The target was a SurA N-terminal domain-containing protein from Actinomycetes.

Target sequence: MRQQSKSRARLVTAVTTLGAGLLLTGCGSASPGIAARVGDEELTVRQVDQTAEEMCTALGDQFASSSTVLPMSFIRQGTVQLLTLRAQALQIADDYGIEPGSSYENAVAQSRGTTAAMPEDVRDTYLELNTANALATDIVNQIGAIVLEDNGVADPTDEEITQAGADAFNQWPDANGVDIDPRYGLESVDGVLTPVDTNTSFAVSDIAKSGLTSEPDASYSATLPLTQRCG

Starting nanobody, numbered sequentially along the chain: QVQLQESGGGLVQPGGSLRLSCAASGSTLNILVMGWYRQVPGKERELVATITRDGGTNFADSARGRFTISRGNAKNTVYLQMNNLKPEDTAVYYCWSLSLSRFRDGTWGQGTQVTVSS

Backbone model:
Amino acid sequence: MRQQSKSRARLVTAVTTLGAGLLLTGCGSASPGIAARVGDEELTVRQVDQTAEEMCTALGDQFASSSTVLPMSFIRQGTVQLLTLRAQALQIADDYGIEPGSSYENAVAQSRGTTAAMPEDVRDTYLELNTANALATDIVNQIGAIVLEDNGVADPTDEEITQAGADAFNQWPDANGVDIDPRYGLESVDGVLTPVDTNTSFAVSDIAKSGLTSEPDASYSATLPLTQRCG
Amino acid sequence: QVQLQESGGGLVQPGGSLRLSCAASGSTLNILVMGWYRQVPGKERELVATITRDGGTNFADSARGRFTISRGNAKNTVYLQMNNLKPEDTAVYYCWSLSLSRFRDGTWGQGTQVTVSS
């Protein structure tokens, strides 16, 4: 039970080294603050904050056209979800000795076509996050086929493949670890990062008609300082 | 990917009511906003109402006071209650969602026809 401190020191050192290297090439700050650990990779608070700001910028036209204002905390939460999903998918691909396939490559090409409407300096960040689900789906289907073949299943259906892959994908954190700083309001439910149930569940009822969900036209987000809102 | 399925459209007399439903499925954990647009043939889609994940709502002027929007978190479902319907509310109503991972134009449902006719 002793000497876990050596593992934690190495993990912190690796995160600091990786984070410092990345931040030095992009921003110049090396202060470690850990937003998430996904297997052998760590995401810093600074990476999440910067990525979330870039995503807010990338979404600007959509928020304007839908008259939407959101707390930046929602953007940061979603950013952590997508970055951890991507990190997990890539590590699983490496574990199985596979690479992202044509369905992912097609999604990247399609997503790149949509970036023309956003500022150039946020396009790569948008592309990375916007394709995270496609990446995970591609890996799920590849590993599902492998798992079923290893189990002797002949001619599996697409649904069987996806289910087997999803099961393996969602069980991966049990053996490898996924830890998220509580500030992001996420918990793991069956291997999927899910917002903590605070005000995300409503009964289907007439309560929403009474204004329970509302300031009428002033969303809660519109009352926040500019640094804490997106839109 | 997020998939949206609408229901509840139909034919109604002026002054009547309809309740539209939209269920989201697939990768729904990153949905930030859901809502409704409508389209009259030959015109652009126009915003009707939106609801954010934290419950903030917004309404077009034409809908304010007559329509309400609500969200059932357990099902990732959004409802549009339309009261005191008028002939000018006749349109195809589209469910729409915006997620962090699919934001250009959002994700659209296939639409449901609402017809307000005397």
């Amino acid at each position: 039970m002793r000497q876990q401190s050596k593992s934690r020191a190495r993990l912190v050192t690796a995160v600091t080294t990786l984070g410092a290297g990345l931040l030095l090439t992009g921003c110049g700050s090396a202060s470690p603050g850990i937003a998430a650990r996904v297997g052998d990779e760590e995401l810093t608070v600074r990476q999440v904050d910067q990525t979330a700001e870039e995503m807010c910028t990338a979404l600007g036209d959509q928020f304007a056209s839908s008259s939407t204002v959101l707390p930046m905390s929602f953007i940061r939460q979603g950013t952590v979800q997508l970055l951890t999903l991507r990190a997990q998918a890539l590590q699983i691909a490496d574990d199985y000795g596979i690479e992202p396939g044509s369905s992912y490559e097609n999604a990247v090409a399609q997503s790149r076509g949509t970036t023309a409407a956003m500022p150039e300096d946020v396009r790569d960040t948008y592309l990375e996050l916007n394709t995270a689900n496609a990446l995970a789906t591609d890996i799920v289907n590849q590993i599902g086929a492998i798992v079923l073949e290893d189990n002797g299943v002949a001619d599996p259906t697409d649904e069987e493949i996806t289910q087997a892959g999803a099961d393996a994908f969602n069980q991966w954190p049990d053996a490898n670890g996924v830890d998220i700083d509580p500030r992001y309001g996420l918990e793991s439910v069956d291997g999927v990062l899910t917002p903590v149930d605070t005000n995300t569940s409503f009964a289907v009822s007439d309560i929403a008609k009474s204004g329970l969900t509302s300031e009428p036209d002033a969303s809660y987000s519109a009352t926040l300082p500019l640094t804490q809102r997106c839109g | 990917q997020v998939q949206l399925q609408e229901s509840g459209g139909g034919l109604v007399q002026p002054g009547g009511s309809l309740r539209l439903s939209c269920a989201a499925s697939g990768s729904t954990l990153n949905i930030l906003v859901m809502g409704w647009y409508r389209q009259v043939p030959g015109k652009e889609r126009e915003l009707v109402a939106t609801i954010t994940r934290d419950g903030g709502t917004n309404f077009a002027d034409s809908a304010r006071g007559r329509f309400t929007i609500s969200r059932g978190n357990a099902k990732n479902t959004v409802y549009l209650q339309m009261n005191n319907l008028k002939p000018e509310d006749t349109a195809v109503y589209y469910c729409w969602s915006l997620s962090l991972s699919r934001f250009r134009d959002g994700t659209w449902g296939q639409g449901t026809q609402v017809t307000v006719s005397s």

All structures and binding outcomes here were predicted by computer, and none was measured.

The first variant carried W96A, in the nanobody's CDR3, where the tryptophan had rested against S66 on a target helix. Predicted affinity was far lower than for the starting design, which remained the incumbent, or best design so far. The model could no longer place the nanobody on the target with confidence. Alanine removes the whole indole ring, which may have been both a contact surface and a support for the base of the loop.

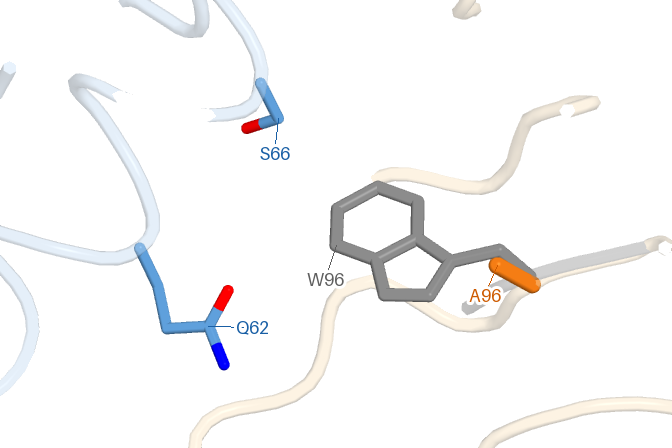
W96A overlaid on the incumbent's pose near target Q62 and S66, with the old side chain in gray, the new one in orange and target residues in blue. In every panel, a dashed line is a polar contact in that particular model; the discussion ignores those that don't recur across predictions.

G106K placed a lysine later in CDR3, where the glycine had only grazed target Q62. The mutation was expected to hurt binding severely and was dropped. No reliable complex emerged. Glycine fits tight spaces and allows backbone angles that other residues resist, so a long, charged side chain may have crowded the site or distorted the loop.

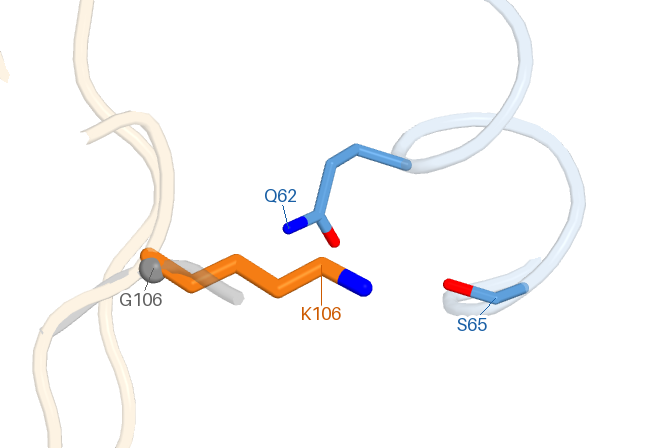
G106K overlaid on the incumbent's pose, with target Q62 and S65.

In CDR1, L32M altered a leucine that lay against L70 in a target loop. It was predicted to be tolerated, with essentially no change in binding, and the incumbent kept its leucine. The methionine retained L70 and also reached target F74. One flexible hydrophobic side chain apparently served as well as the other on this nonpolar patch, and an additional contact did not amount to a better design.

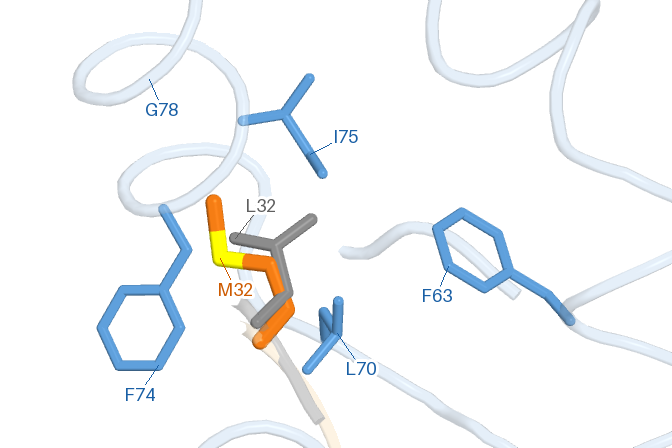
L32M among target F63, L70, F74, I75 and G78.

D105F exchanged a CDR3 aspartate, in marginal contact with target Q62, for an aromatic ring. This was predicted to diminish binding drastically, so the aspartate stayed. The variant had no dependable docked position, and the aspartate's faint contact does not explain so large a loss. Its charge or hydrogen bonding may have helped organize the loop itself.

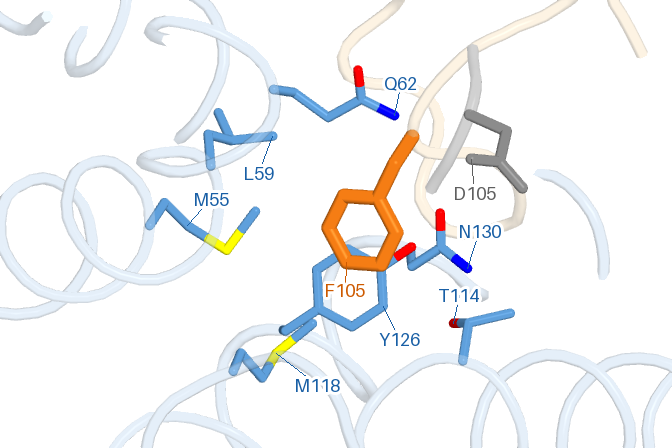
D105F overlaid on the incumbent's pose, with target M55, L59, Q62, T114, M118, Y126 and N130.

L98S changed the CDR3 leucine that sat against Q62 and F63 on a target helix. Affinity was expected to fall steeply, and the variant was set aside. Its binding geometry was left unresolved. A leucine beside a phenylalanine shields nonpolar surface from water, and serine was probably too short and polar to do the same.

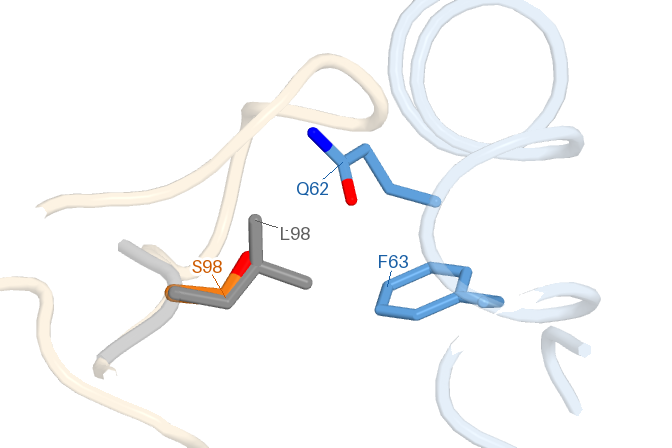
L98S overlaid on the incumbent's pose, with target Q62 and F63.

G106Y returned to the CDR3 glycine at the edge of target Q62, this time with tyrosine. The mutation was predicted to be highly damaging and was not kept. Again the model found no convincing way to dock the nanobody. Lysine and tyrosine differ chemically but are both large, which points to limited room or a need for glycine's flexibility. Without a small replacement for comparison, those explanations could not be separated.

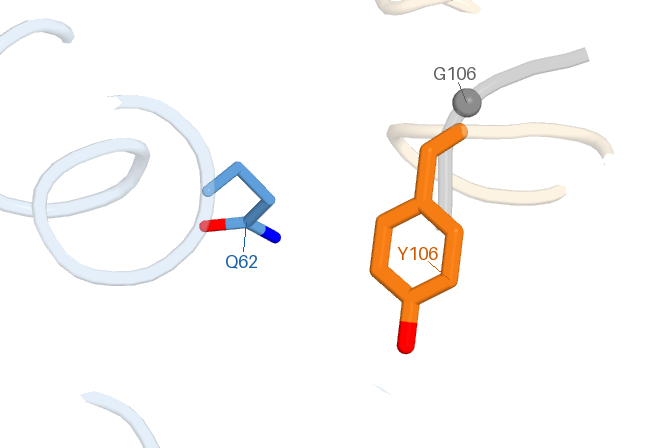
G106Y beside target Q62.

L100G removed a CDR3 side chain that nestled among M55, I75, G78 and L82, all on target helices. Predicted affinity dropped sharply, leaving the incumbent in place. No trustworthy arrangement of the two proteins remained. Those target residues form a hydrophobic pocket, with G78 leaving space for a side chain to enter. Glycine would leave that pocket empty and loosen the loop as well.

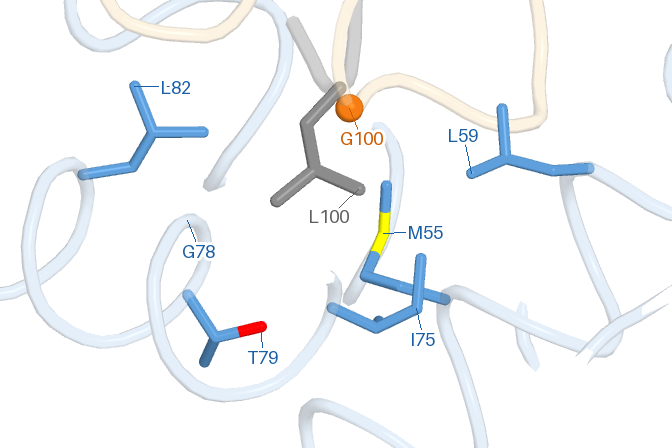
L100G overlaid on the incumbent's pose, with target M55, L59, I75, G78, T79 and L82.

V33R replaced the CDR1 valine that touched T68 and L70 in a target loop. It was expected to reduce affinity greatly and was discarded. The model could not settle on a bound structure. Valine is compact and nonpolar, whereas arginine needs room and polar partners for its charge, and this stretch of the target probably offered too little of either.

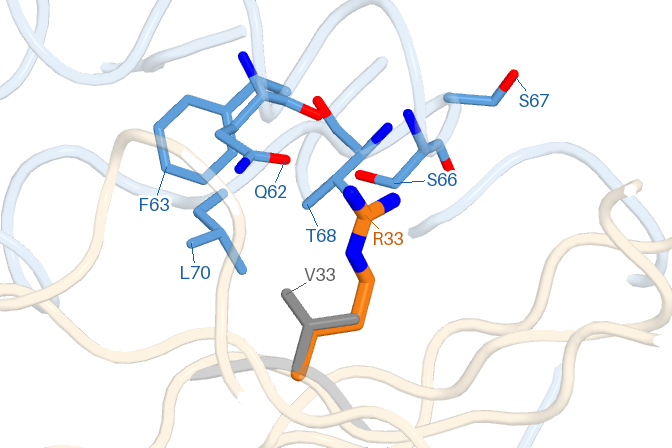
V33R overlaid on the incumbent's pose, with target Q62, F63, S66, S67, T68 and L70.

The next variant combined N30S in CDR1 with D105T in CDR3. The asparagine had hydrogen-bonded to target Q81 and leaned on L82, while the aspartate had just brushed Q62. Together the mutations were predicted to be very damaging, and neither was adopted. The complex was too uncertain for its contacts to be read, and the loss could not be assigned to either change. It was compatible with a structural role for D105, but shortening N30 could also have contributed.

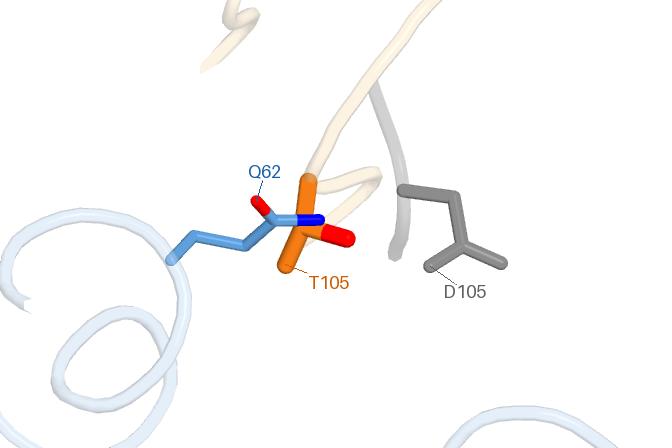
D105T, from the paired variant, overlaid on the incumbent's pose beside target Q62.

R104A trimmed a CDR3 arginine that had lain against T114 on a target helix. This was predicted to boost binding, and the variant became the incumbent. The nanobody shifted on the target, with the alanine still touching T114 and its backbone now hydrogen-bonding to target Y126. The backbone of nanobody F103 also gained a hydrogen bond to target N130. A methyl group evidently sufficed at T114, and shedding the long, charged side chain may have let the loop's main chain settle against the target.

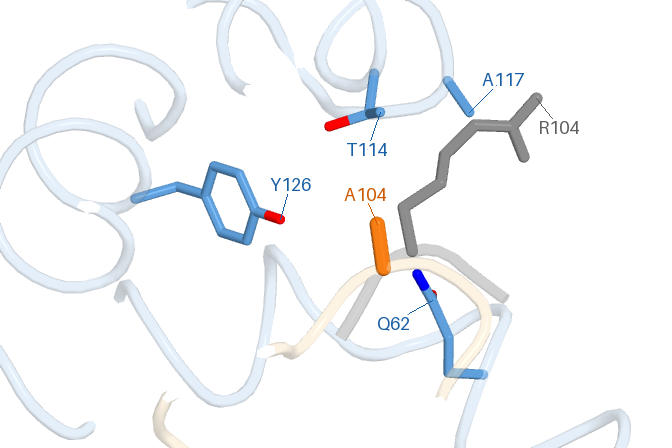
R104A with target Q62, T114, A117 and Y126.

On this new background, R102N changed another CDR3 arginine, which by then made only glancing contact with target N130. Predicted affinity was about the same, so the incumbent retained R102. The asparagine likewise skimmed N130. In this pose the side chain seemed to contribute little, which would explain why its length and charge could change without consequence.

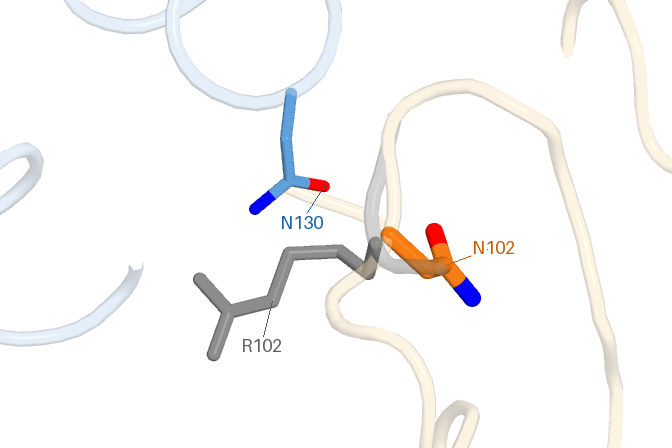
R102N beside target N130.

R53I altered the CDR2 arginine that lay along target F74 and hydrogen-bonded to Q77. The mutation was expected to hurt binding and was not carried forward. Isoleucine kept F74 and reached target T200 and S201, while nanobody L100 and S101 picked up contacts with target M55 and L82, respectively. The bond to Q77 was gone, however. Arginine can lay its nonpolar stem on a ring while its tip donates hydrogen bonds, and the extra packing apparently did not replace that second function.

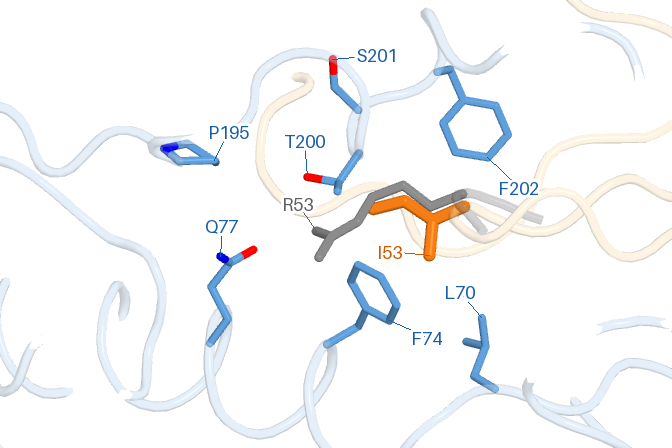
R53I with target L70, F74, Q77, P195, T200, S201 and F202.

L100M and F103Y were introduced together in CDR3. In the incumbent's pose, the leucine rested on target G78 and the phenylalanine's backbone hydrogen-bonded to target N130. The pair was expected to enhance affinity, and both mutations entered the new incumbent. Methionine contacted I75 and L82 as well as G78, while tyrosine only brushed L82, N130 and N133. Elsewhere, nanobody R102 met target N133, and nanobody F59 and G65 engaged target G211 through packing and a main-chain hydrogen bond, respectively. Fuller occupation of the hydrophobic pocket was a plausible reason and fitted the result with L100G, but neither mutation was tested alone.

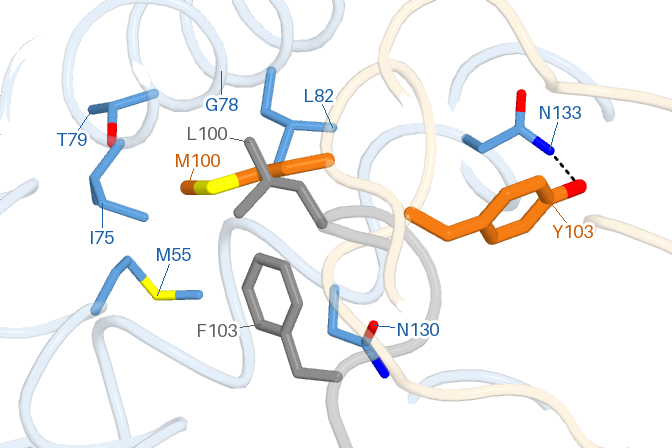
L100M and F103Y with target M55, I75, G78, T79, L82, N130 and N133.

D54G removed a CDR2 aspartate side chain that touched target F74 and Y220 and hydrogen-bonded to the backbone of Y220 and S221. Predicted affinity was lower, and the aspartate was retained. The nanobody moved, and the glycine formed a main-chain hydrogen bond with target E215. Nanobody L32, L98 and S101 gained contacts with target F63, Q62 and N133, respectively, but the G211 contacts disappeared, as did the one between R102 and N133. A carboxylate is well suited to accepting hydrogen bonds from backbone amides, so the aspartate had probably anchored this edge of the interface.

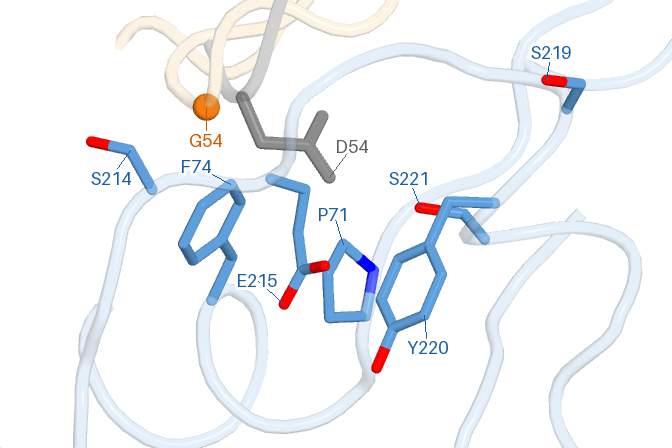
D54G with target P71, F74, S214, E215, S219, Y220 and S221.

Y103P replaced the CDR3 tyrosine that lightly touched target L82, N130 and N133. It was predicted to be advantageous, and this variant took over as the incumbent. Proline itself made no lasting contact with the target, but the pose shifted so that nanobody L32 reached target F63 and I75, and L98 reached Q62. The hydrogen bond from nanobody Y37 to the backbone of target S65 was lost, along with the G211 contacts of F59 and G65. Because proline restricts the backbone, it may have held CDR3 in a shape that seated the hydrophobic residues better. An aromatic ring was evidently unnecessary here.

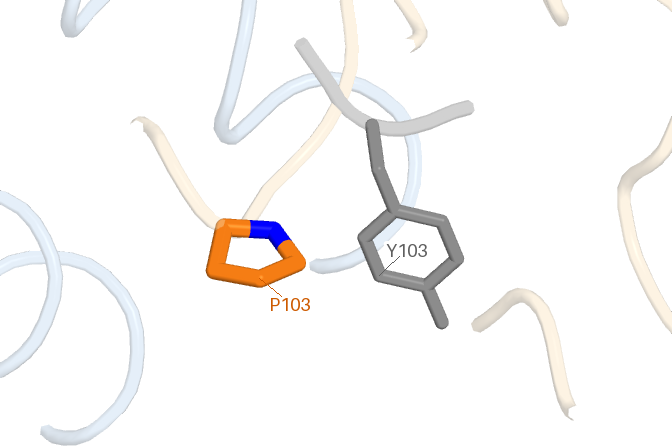
Y103P, with the earlier nanobody overlaid on the new pose and no target residue near enough to be drawn.

N30S was then made on its own, at the CDR1 asparagine that hydrogen-bonded to target Q81. It was predicted to diminish binding, and the incumbent stood. Serine still bonded to Q81, while the pose shifted and nanobody L29 came against the same glutamine. These contacts do not explain the loss, though the shorter side chain may have needed a less favorable placement to keep its bond. The decline was milder than when N30S was paired with D105T, but the backgrounds differed, so the remainder could not be attributed firmly to D105T.

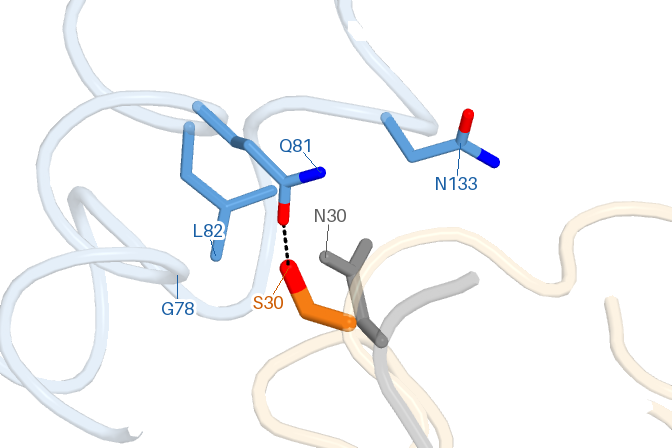
N30S with target G78, Q81, L82 and N133.

The best design overall carried L100M, F103P (by way of tyrosine) and R104A, all in CDR3. Its predicted affinity was far higher than that of the starting nanobody, and its interface was modelled with confidence.

Final sequence: QVQLQESGGGLVQPGGSLRLSCAASGSTLNILVMGWYRQVPGKERELVATITRDGGTNFADSARGRFTISRGNAKNTVYLQMNNLKPEDTAVYYCWSLSMSRPADGTWGQGTQVTVSS

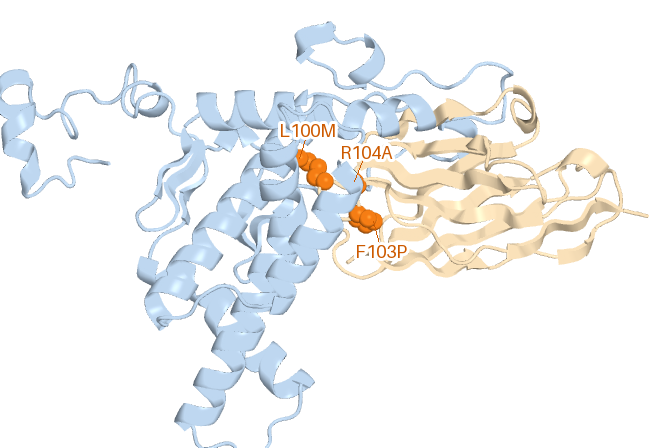
The final complex, with the target in pale blue, the nanobody in pale orange and side chains that differ from the start as orange spheres.

For this target, the predictions favored a hydrophobic core to the interface. Nanobody position 100 called for a sizeable nonpolar side chain, finally methionine, in the pocket of target M55, I75, G78, T79 and L82. Around it, the nanobody did best with W96 against target S66, L98 against Q62 and F63, a compact V33 by T68, and leucine or methionine at 32 by L70. The preferred polar partners were nanobody N30 for target Q81, R53 for Q77 and D54 for the backbone of S221, with the latter two also covering F74.

Further along CDR3, shape seemed to matter more than side-chain contact. The predictions favored proline at 103, alanine at 104 against target T114, and the original D105 and G106. Position 102 accepted asparagine in an earlier pose, although its arginine hydrogen-bonded to target Q110 in the final one. The changes to avoid were stripping down the side chains at 96, 98 or 100, adding bulk at 33, 105 or 106, and giving up the original polar residues at 30, 53 or 54, even when new contacts appeared in exchange.